Nanobody mutations at a strand and loop surface of GspG

A surface that combines a β-strand with loops, and hydrophobic side chains with charged ones, asks a binder to bury nonpolar area without leaving polar groups short of partners. The site studied here, on the type II secretion system major pseudopilin GspG from Pseudomonadota, poses this problem. Every statement about binding rests on prediction, with structures and outcomes alike computed rather than measured.

Target sequence: MIIALLAGFVGPRIFSNVDSAKEKTALRQMHSLADALGQYRLDTGSYPTESQGLNALTEQPSDSTSWHGPYLTQQVPLDPWGNPYQWHNPTREKNSVNEVDITSGGKDGNSIVYGF

Starting nanobody: QVQLVESGGGSVQAGGSLRLSCAASGVTSGIDGMGWFRQAPGKQREFVAAIGWTGPFRYYADSVKGRFTITRDNAKNTMYLQMDSLKPEDTAVYYCNALVATSSGDDEDYWGQGTQVTVSS

Folding the sequences together gives this model.
């Protein structure tokens, strides 16, 4: 499944001045976060609010009895460029059929958006 | 033989919208991803947006994030670029790019002929 997941990778041509290993790491981290968010939703019935953020994956919200986390084995990672992943609920991608997104700013302002 | 056919370019005033399309034909081994690059007069070609042909990933240059949206229609082998809130700085020739899988396992890089987008103030 990891190889199939990376089938969406468009290679160094998009990031000609970027370390492709960092891009691949970001894609794997974002997929792992999306999986955890899916488990959160299965338990609680919704994704975390934008203000609750990705920390809801590791810290039980005060009002939730349906939370059965943690949904990650460690803290929410930074992206490979040292920046927090952004959580958007609803998605900030205009004209999208997706409900939510996770976004990395990437390197040199080339953002990577994982919408679902 | 793989061919990329771009459409939807034109002239628009600042603040307007355009929708670019790029249809891929002749693909036998599959598309790994498609994207848009642009080149303004006197400048190097720069990345605009890209989309993986499977999975949930989309890529945007910061200069267009929040204004442009890339989508795909896998059944038609076509990607789209919705360009909103256009600025004169977006004036360029926009090129479609496709990464097409080969039988040897490598990807081949294909380019369209480009479509002009002109944004006047």

Numbering is sequential along each chain and follows no antibody scheme. In the starting model, binder Arg58 and Tyr60 form backbone hydrogen bonds with target Val113 and Ser111. Binder Phe57 and Tyr59 cover neighbouring hydrophobic residues, while CDR3 reaches target Arg13. Each mutant is made from, and compared with, the best design so far.

The first mutant combines I51M, T54I, Y59M and L99Q, and is far less likely to bind, by the model. Before mutation, binder Tyr59 rests against target Val10, Phe15 and Ile112, and binder Leu99 against target Val10 and Arg13, while the other two positions make only glancing contact. Lost hydrophobic packing is a plausible cause, but the mutant cannot be placed reliably, so its contacts are unknown.

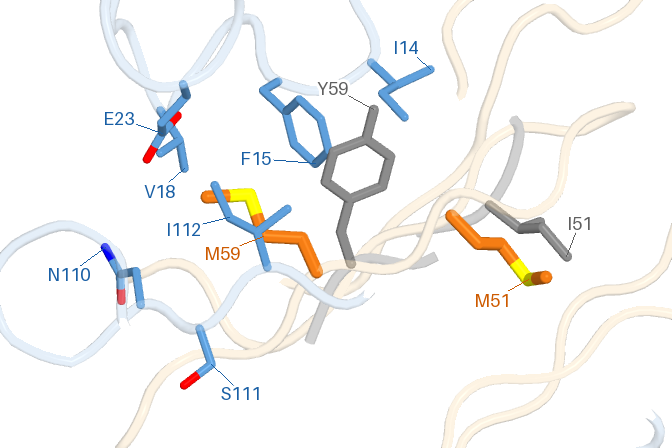
Y59M and I51M near target Phe15 and Ile112, with old side chains in gray, new ones in orange and target residues in blue. Throughout, dashed lines are the polar contacts of just the one model drawn; some don't hold up in repeat predictions, and the text doesn't count them.

Together, G33S, F57L, Y59K and L99A are predicted to impair binding severely. They remove both the Tyr59 ring and the Phe57 ring, which lies on target Leu27, Met30, Ile112 and Tyr114. No dependable complex emerges, and a charged lysine probably suits this nonpolar patch poorly.

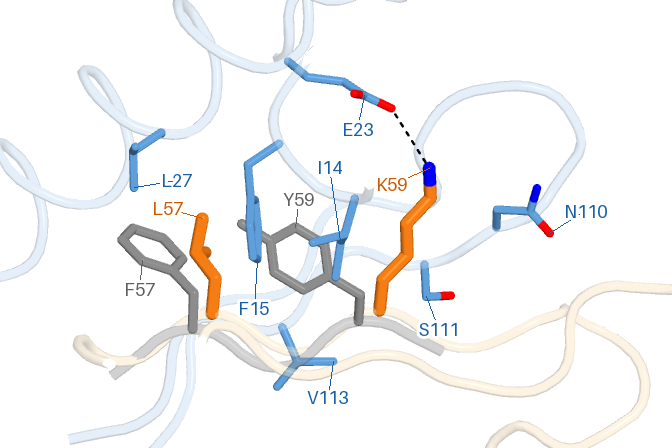
Y59K and F57L with target Phe15, Glu23 and Leu27.

With D32W, T54V, F57Y and Y59L, the modelled interaction gets much weaker. Binder positions 32 and 54 originally just brush target Ala7 and Gly8. Making them more hydrophobic and keeping a ring at 57 is not enough to preserve a defined binding mode.

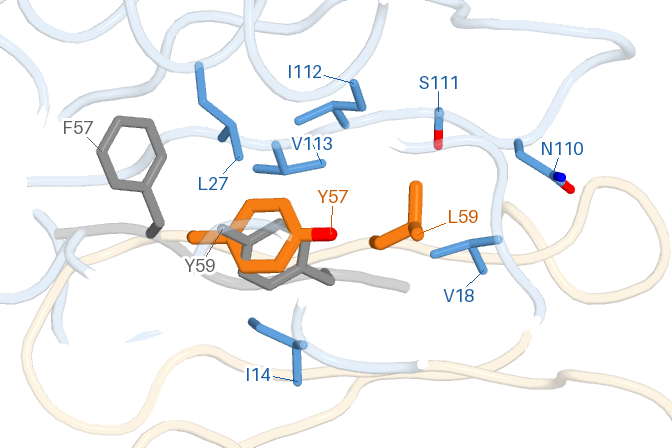
Y59L and F57Y beside target Val18, Leu27 and Ile112.

The combination of T54L, P56I, F57W and R58K is predicted to be highly damaging. It alters the CDR2 stretch where Pro56 meets target Tyr114 and Arg58 forms a salt bridge with target Glu93. Losing proline's rigidity or enlarging the ring at 57 may disturb the fit, though there is no trustworthy structure to confirm either.

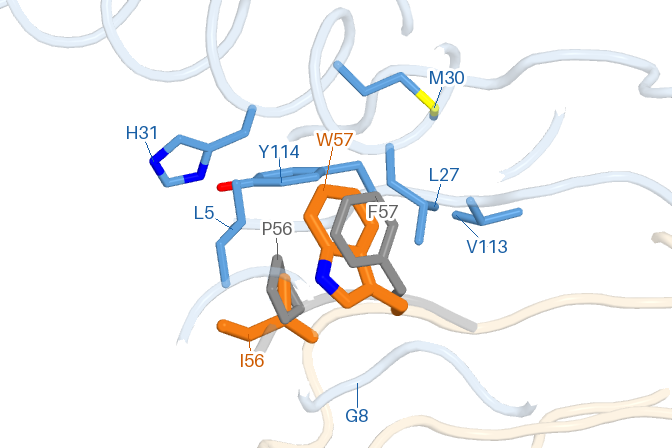
F57W and P56I near target Leu27, Met30 and Tyr114.

A mutant carrying D32N, I51L, P56E and D109N is expected to be a much weaker binder. It replaces the proline on target Tyr114 and neutralizes Asp109, the CDR3 partner of target Arg13. Either change could contribute, and the new arrangement is uncertain.

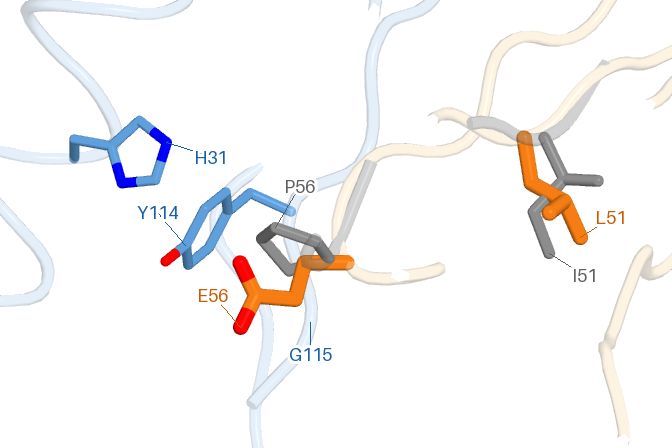
P56E and I51L with target His31, Tyr114 and Gly115.

Y59L alone is predicted to impair binding greatly. Leucine is hydrophobic but lacks the reach, flat face and hydroxyl of the tyrosine that spans target Val10, Phe15 and Ile112. This one change leaves the model without a reliable complex, suggesting that hydrophobicity alone is insufficient here.

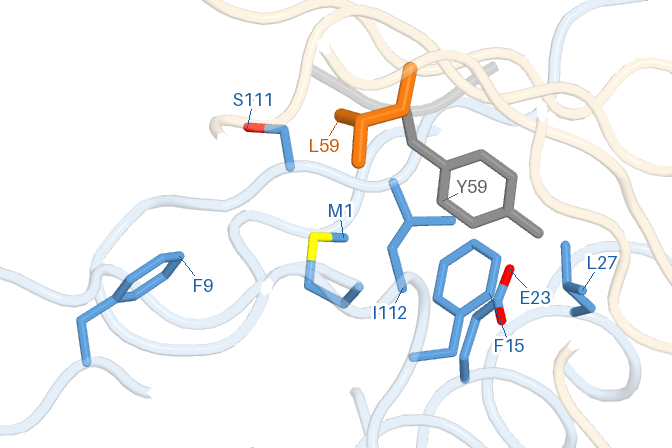
Y59L among target Phe15, Glu23 and Ile112.

Combining D32W, P56Y, F57L and Y59L also makes the modelled interaction far weaker. New rings at binder positions 32 and 56 do not make up for those removed from beside target Ile112, and placement remains uncertain. Y59L could suffice to explain this, and the starting nanobody is still the best design so far.

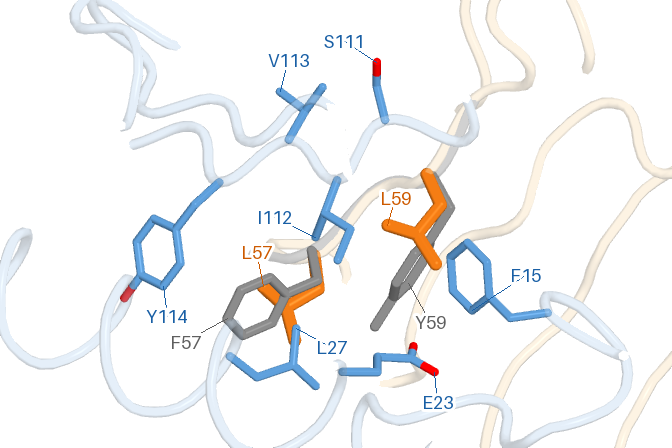
Y59L and F57L near target Leu27, Ile112 and Tyr114.

The set G55E, F57V, R58M and D109E is predicted to improve binding, and becomes the best design so far. Binder Met58 gives up the salt bridge but lies against target Glu93 and Val113, keeping the backbone hydrogen bond. Val57 retains only target Leu27, Glu55 grazes target Gly8 and Tyr114, and Glu109 has no lasting partner. The nanobody shifts, and its framework residues Asp62 and Lys65 exchange their earlier hydrogen bonds for new ones to target Asn110 and Gly109. Better seating along the strand may outweigh the lost salt bridges, but no single mutation can be credited.

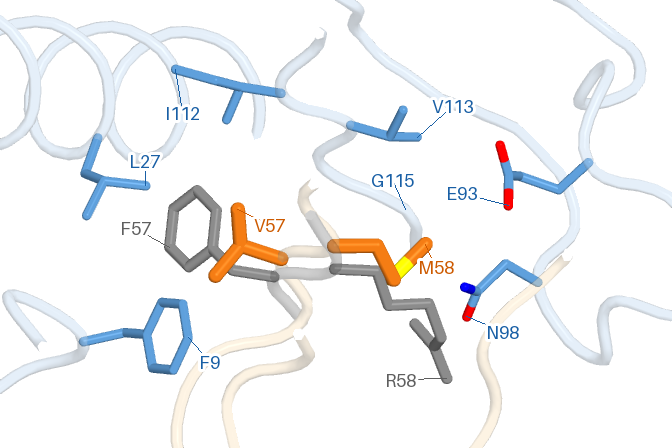
R58M and F57V with target Leu27, Glu93 and Val113.

On this new background, V57N, M58I, Y59E and E109N are predicted to be very damaging. Binder Tyr59 now contacts target Phe15 and Ile112 and hydrogen bonds to target Glu23, which a glutamate might repel. The mutant has no well-defined orientation, so this remains an inference.

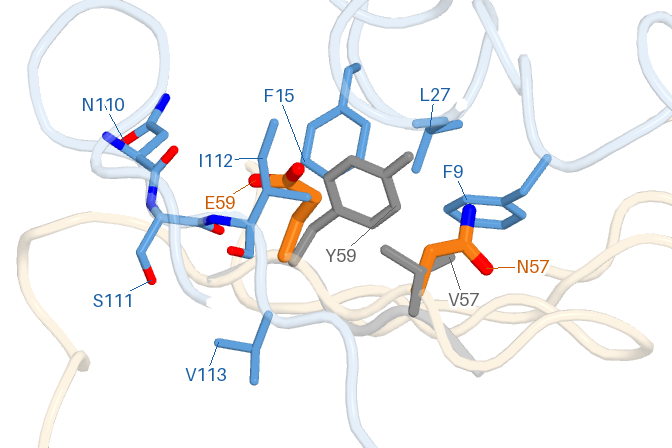
Y59E and V57N beside target Phe15, Leu27 and Ile112.

The mutant with P56S, Y59D, L99F and E109Y is much less likely to bind, by the model. Short, charged aspartate seems a poor substitute for the Tyr59 ring. Serine may also loosen the turn where binder Pro56 meets target Tyr114 and bonds to the backbone of target Gly115. No credible complex is obtained.

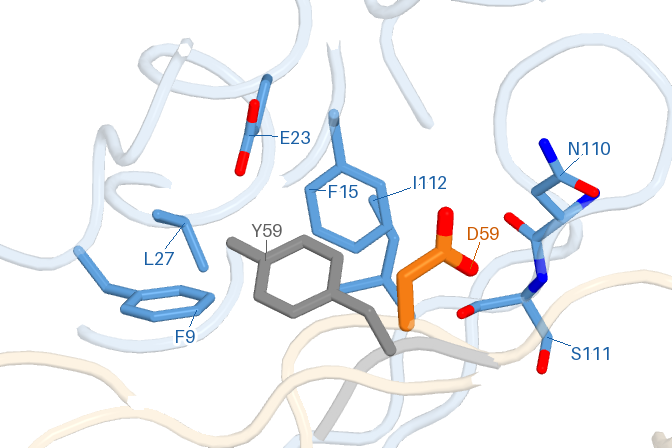
Y59D near target Phe15, Glu23 and Ile112.

Introducing P56K, V57S, Y59L and L99I is predicted to impair binding sharply. Three CDR2 side chains that rest on the target change at once, and the model cannot settle on a placement. The result agrees with that of Y59L alone, although serine may also cover target Leu27 less well than valine.

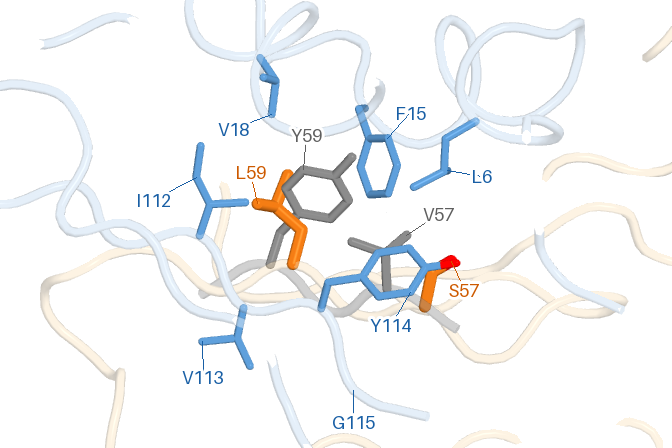
Y59L and V57S with target Phe15, Ile112 and Tyr114.

By itself, L99I is predicted to be tolerated, with essentially no change, and is not carried forward. Leucine at this CDR3 position only skims target Arg13, and isoleucine skims both Arg13 and Ile14. The hydrogen bond from binder Tyr59 to target Glu23 disappears, which suggests that it contributes little.

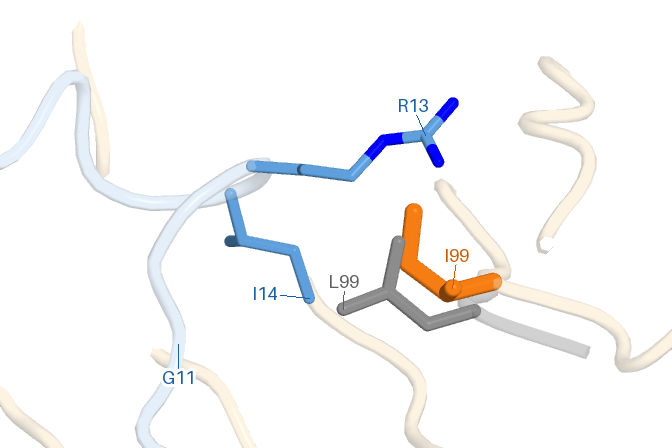
L99I beside target Gly11, Arg13 and Ile14.

P56Y, V57F, Y59Q and E109Q together give what is expected to be a far weaker binder. Restoring phenylalanine at the position facing target Leu27 does not offset the other changes, which include the loss of binder Pro56 and Tyr59. The new contacts cannot be assigned with confidence.

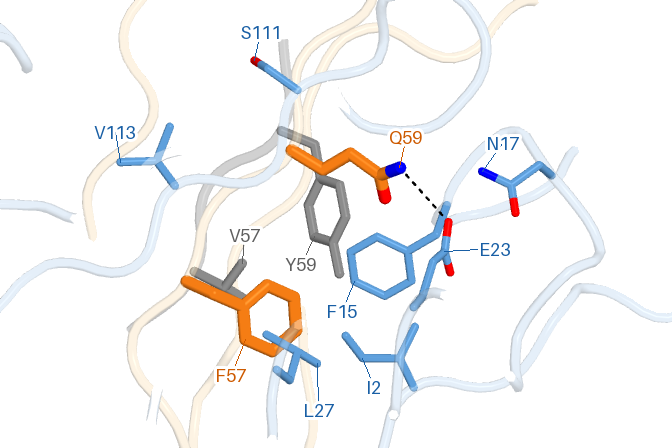
Y59Q and V57F near target Phe15, Glu23 and Leu27.

The modelled interaction gets much weaker with G33F, M34W, E55I and V57F. Of the original residues, only Val57 makes firm contact, with target Leu27. Three added rings might crowd the interface or the nanobody's own loops, but without a reliable structure the cause is unresolved.

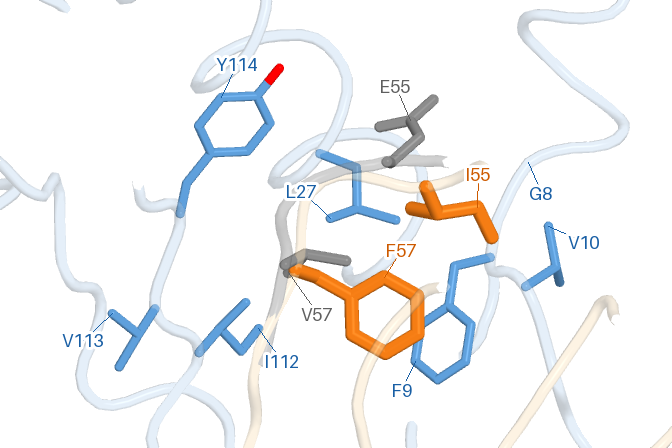
V57F and E55I with target Gly8, Leu27 and Tyr114.

The single mutation M58L is predicted to be strongly damaging. Leucine keeps the contact with target Glu93 and the backbone bond to target Val113, but no longer packs against that valine. Binder Tyr60 also loses its packing on Glu93, and binder Lys65 trades its bond to target Gly109 for contact with Ser111. A flexible, unbranched side chain appears to fit here better than a branched one of similar size.

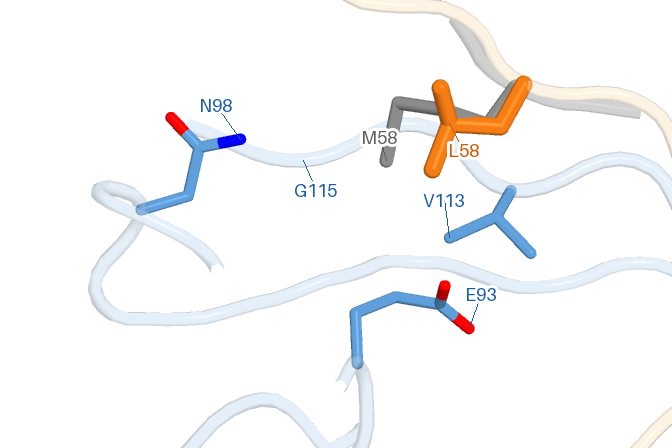
M58L beside target Glu93 and Val113.

With S29G, W53F, N97T and L99R, the nanobody is more likely to bind, by the model, and this becomes the best design so far. Binder positions 29 and 53 stay off the target, and 97 remains in light contact with target Ile14. Arg99 gains packing against target Phe9, despite approaching the like charge of target Arg13. As the nanobody shifts, its Phe47 leaves target Ile14 and its Tyr59 leaves target Glu23. These mixed changes do not clearly explain the gain.

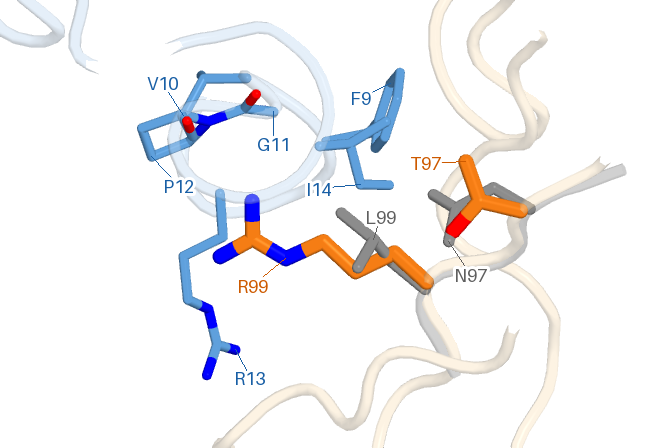
L99R and N97T near target Phe9, Arg13 and Ile14.

G33I on its own is predicted to improve binding greatly, and is carried forward. Glycine at this CDR1 position hardly reaches target Phe9, whereas isoleucine supplies a hydrophobic surface for target Phe15. The complex rearranges, adding contacts from binder Glu55, Tyr59 and Tyr60 to target Leu27, Val18 and Ser111, respectively. Binder Phe47 releases Phe15, and binder Ala50 and Arg99 release Phe9. The benefit belongs to this mutation, and probably reflects both direct packing and the wider adjustment.

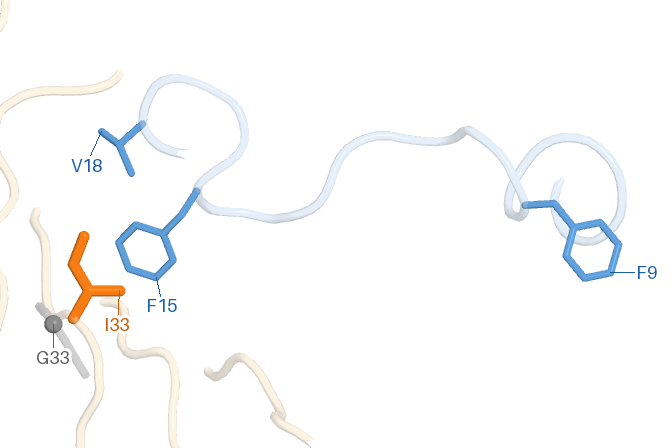
G33I with target Phe9, Phe15 and Val18.

Adding P56E, V57W, Y59F and Y110F makes the modelled interaction far weaker. Glu56 keeps the backbone bond to target Gly115 and gains a hydrogen bond to target Asn98, but loses proline's packing. Trp57 adds target Tyr114, Phe59 adds target Leu27, and position 110 stays peripheral. Meanwhile, binder Glu55 loses both Leu27 and Tyr114, and binder Tyr60 loses packing on target Ser111. The new contacts may simply displace better ones.

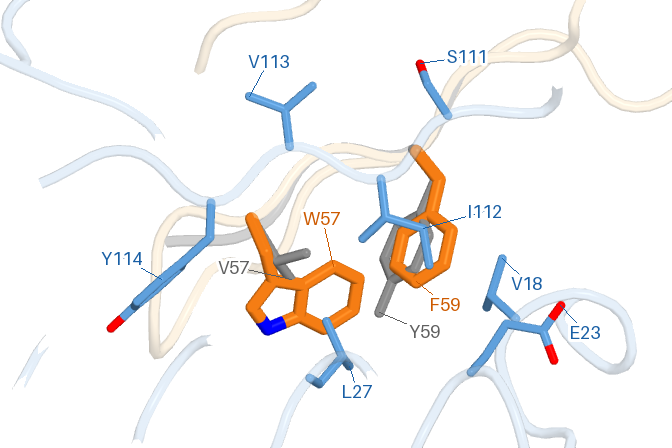
Y59F and V57W among target Val18, Leu27, Ile112 and Tyr114.

A mutant bearing I33F, M34Y, A50M and D107G is expected to be a much weaker binder. Phe33 and Met50 both press against target Phe15 and Val18, while Tyr34 remains marginal. Gly107 loses the salt bridge that aspartate makes with target Arg13. That loss, a looser CDR3 or crowding around Phe15 could each outweigh the added packing.

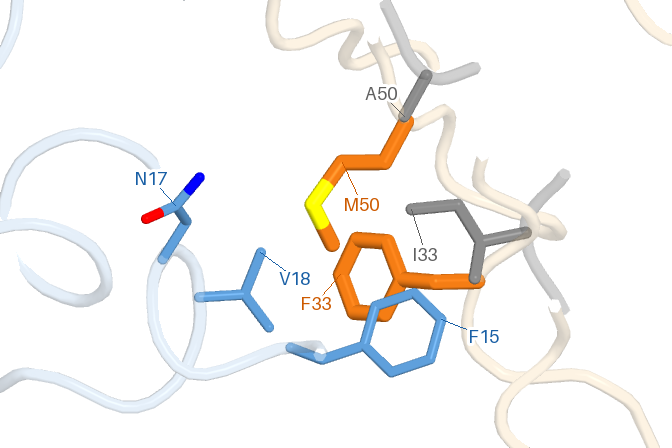
I33F and A50M beside target Phe15, Asn17 and Val18.

The best design overall is the one obtained with G33I, which carries S29G, G33I, W53F, G55E, F57V, R58M, N97T, L99R and D109E. It is expected to be a much stronger binder than the starting nanobody, and its interface is predicted with confidence.

Final sequence: QVQLVESGGGSVQAGGSLRLSCAASGVTGGIDIMGWFRQAPGKQREFVAAIGFTEPVMYYADSVKGRFTITRDNAKNTMYLQMDSLKPEDTAVYYCTARVATSSGDDEEYWGQGTQVTVSS

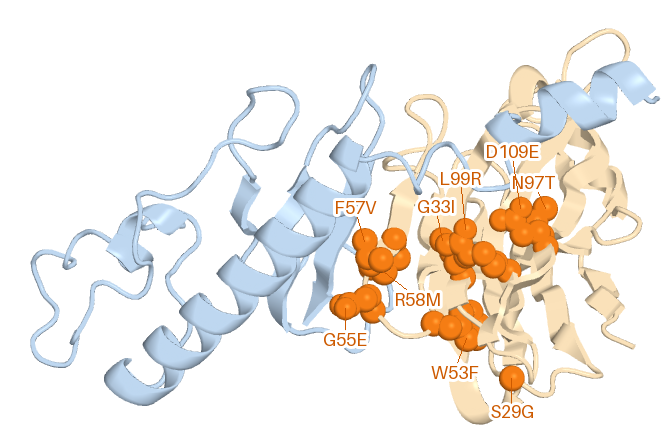
The final complex, with the target in pale blue, the binder in pale orange and side chains that differ from the start as orange spheres.

The predictions favor a binder that pairs its backbone with target Ser111, Val113 and Gly115, here through Tyr60, Met58 and Pro56. Along this stretch, single mutations support methionine over leucine at 58 and tyrosine over leucine at 59. Every mutant that replaces Tyr59 or Pro56 fares far worse, although proline is never changed alone. Position 57 needs no ring in this setting, since valine suffices to contact target Leu27.

At the target loop, the clearest preference is for isoleucine over glycine at binder position 33, against target Phe15. In the final model, binder Phe37, Thr97 and Trp111 surround target Ile14, binder Asp107 and Glu109 pair with target Arg13, and binder Arg99 pairs with target Asp19, though their separate contributions are untested. The predictions argue against swapping Met58 or Tyr59 for leucine and, less directly, against charged residues at 59 or several bulky additions around target Phe15 and Leu27. They favor side chains that fit these patches while preserving the packing along the strand.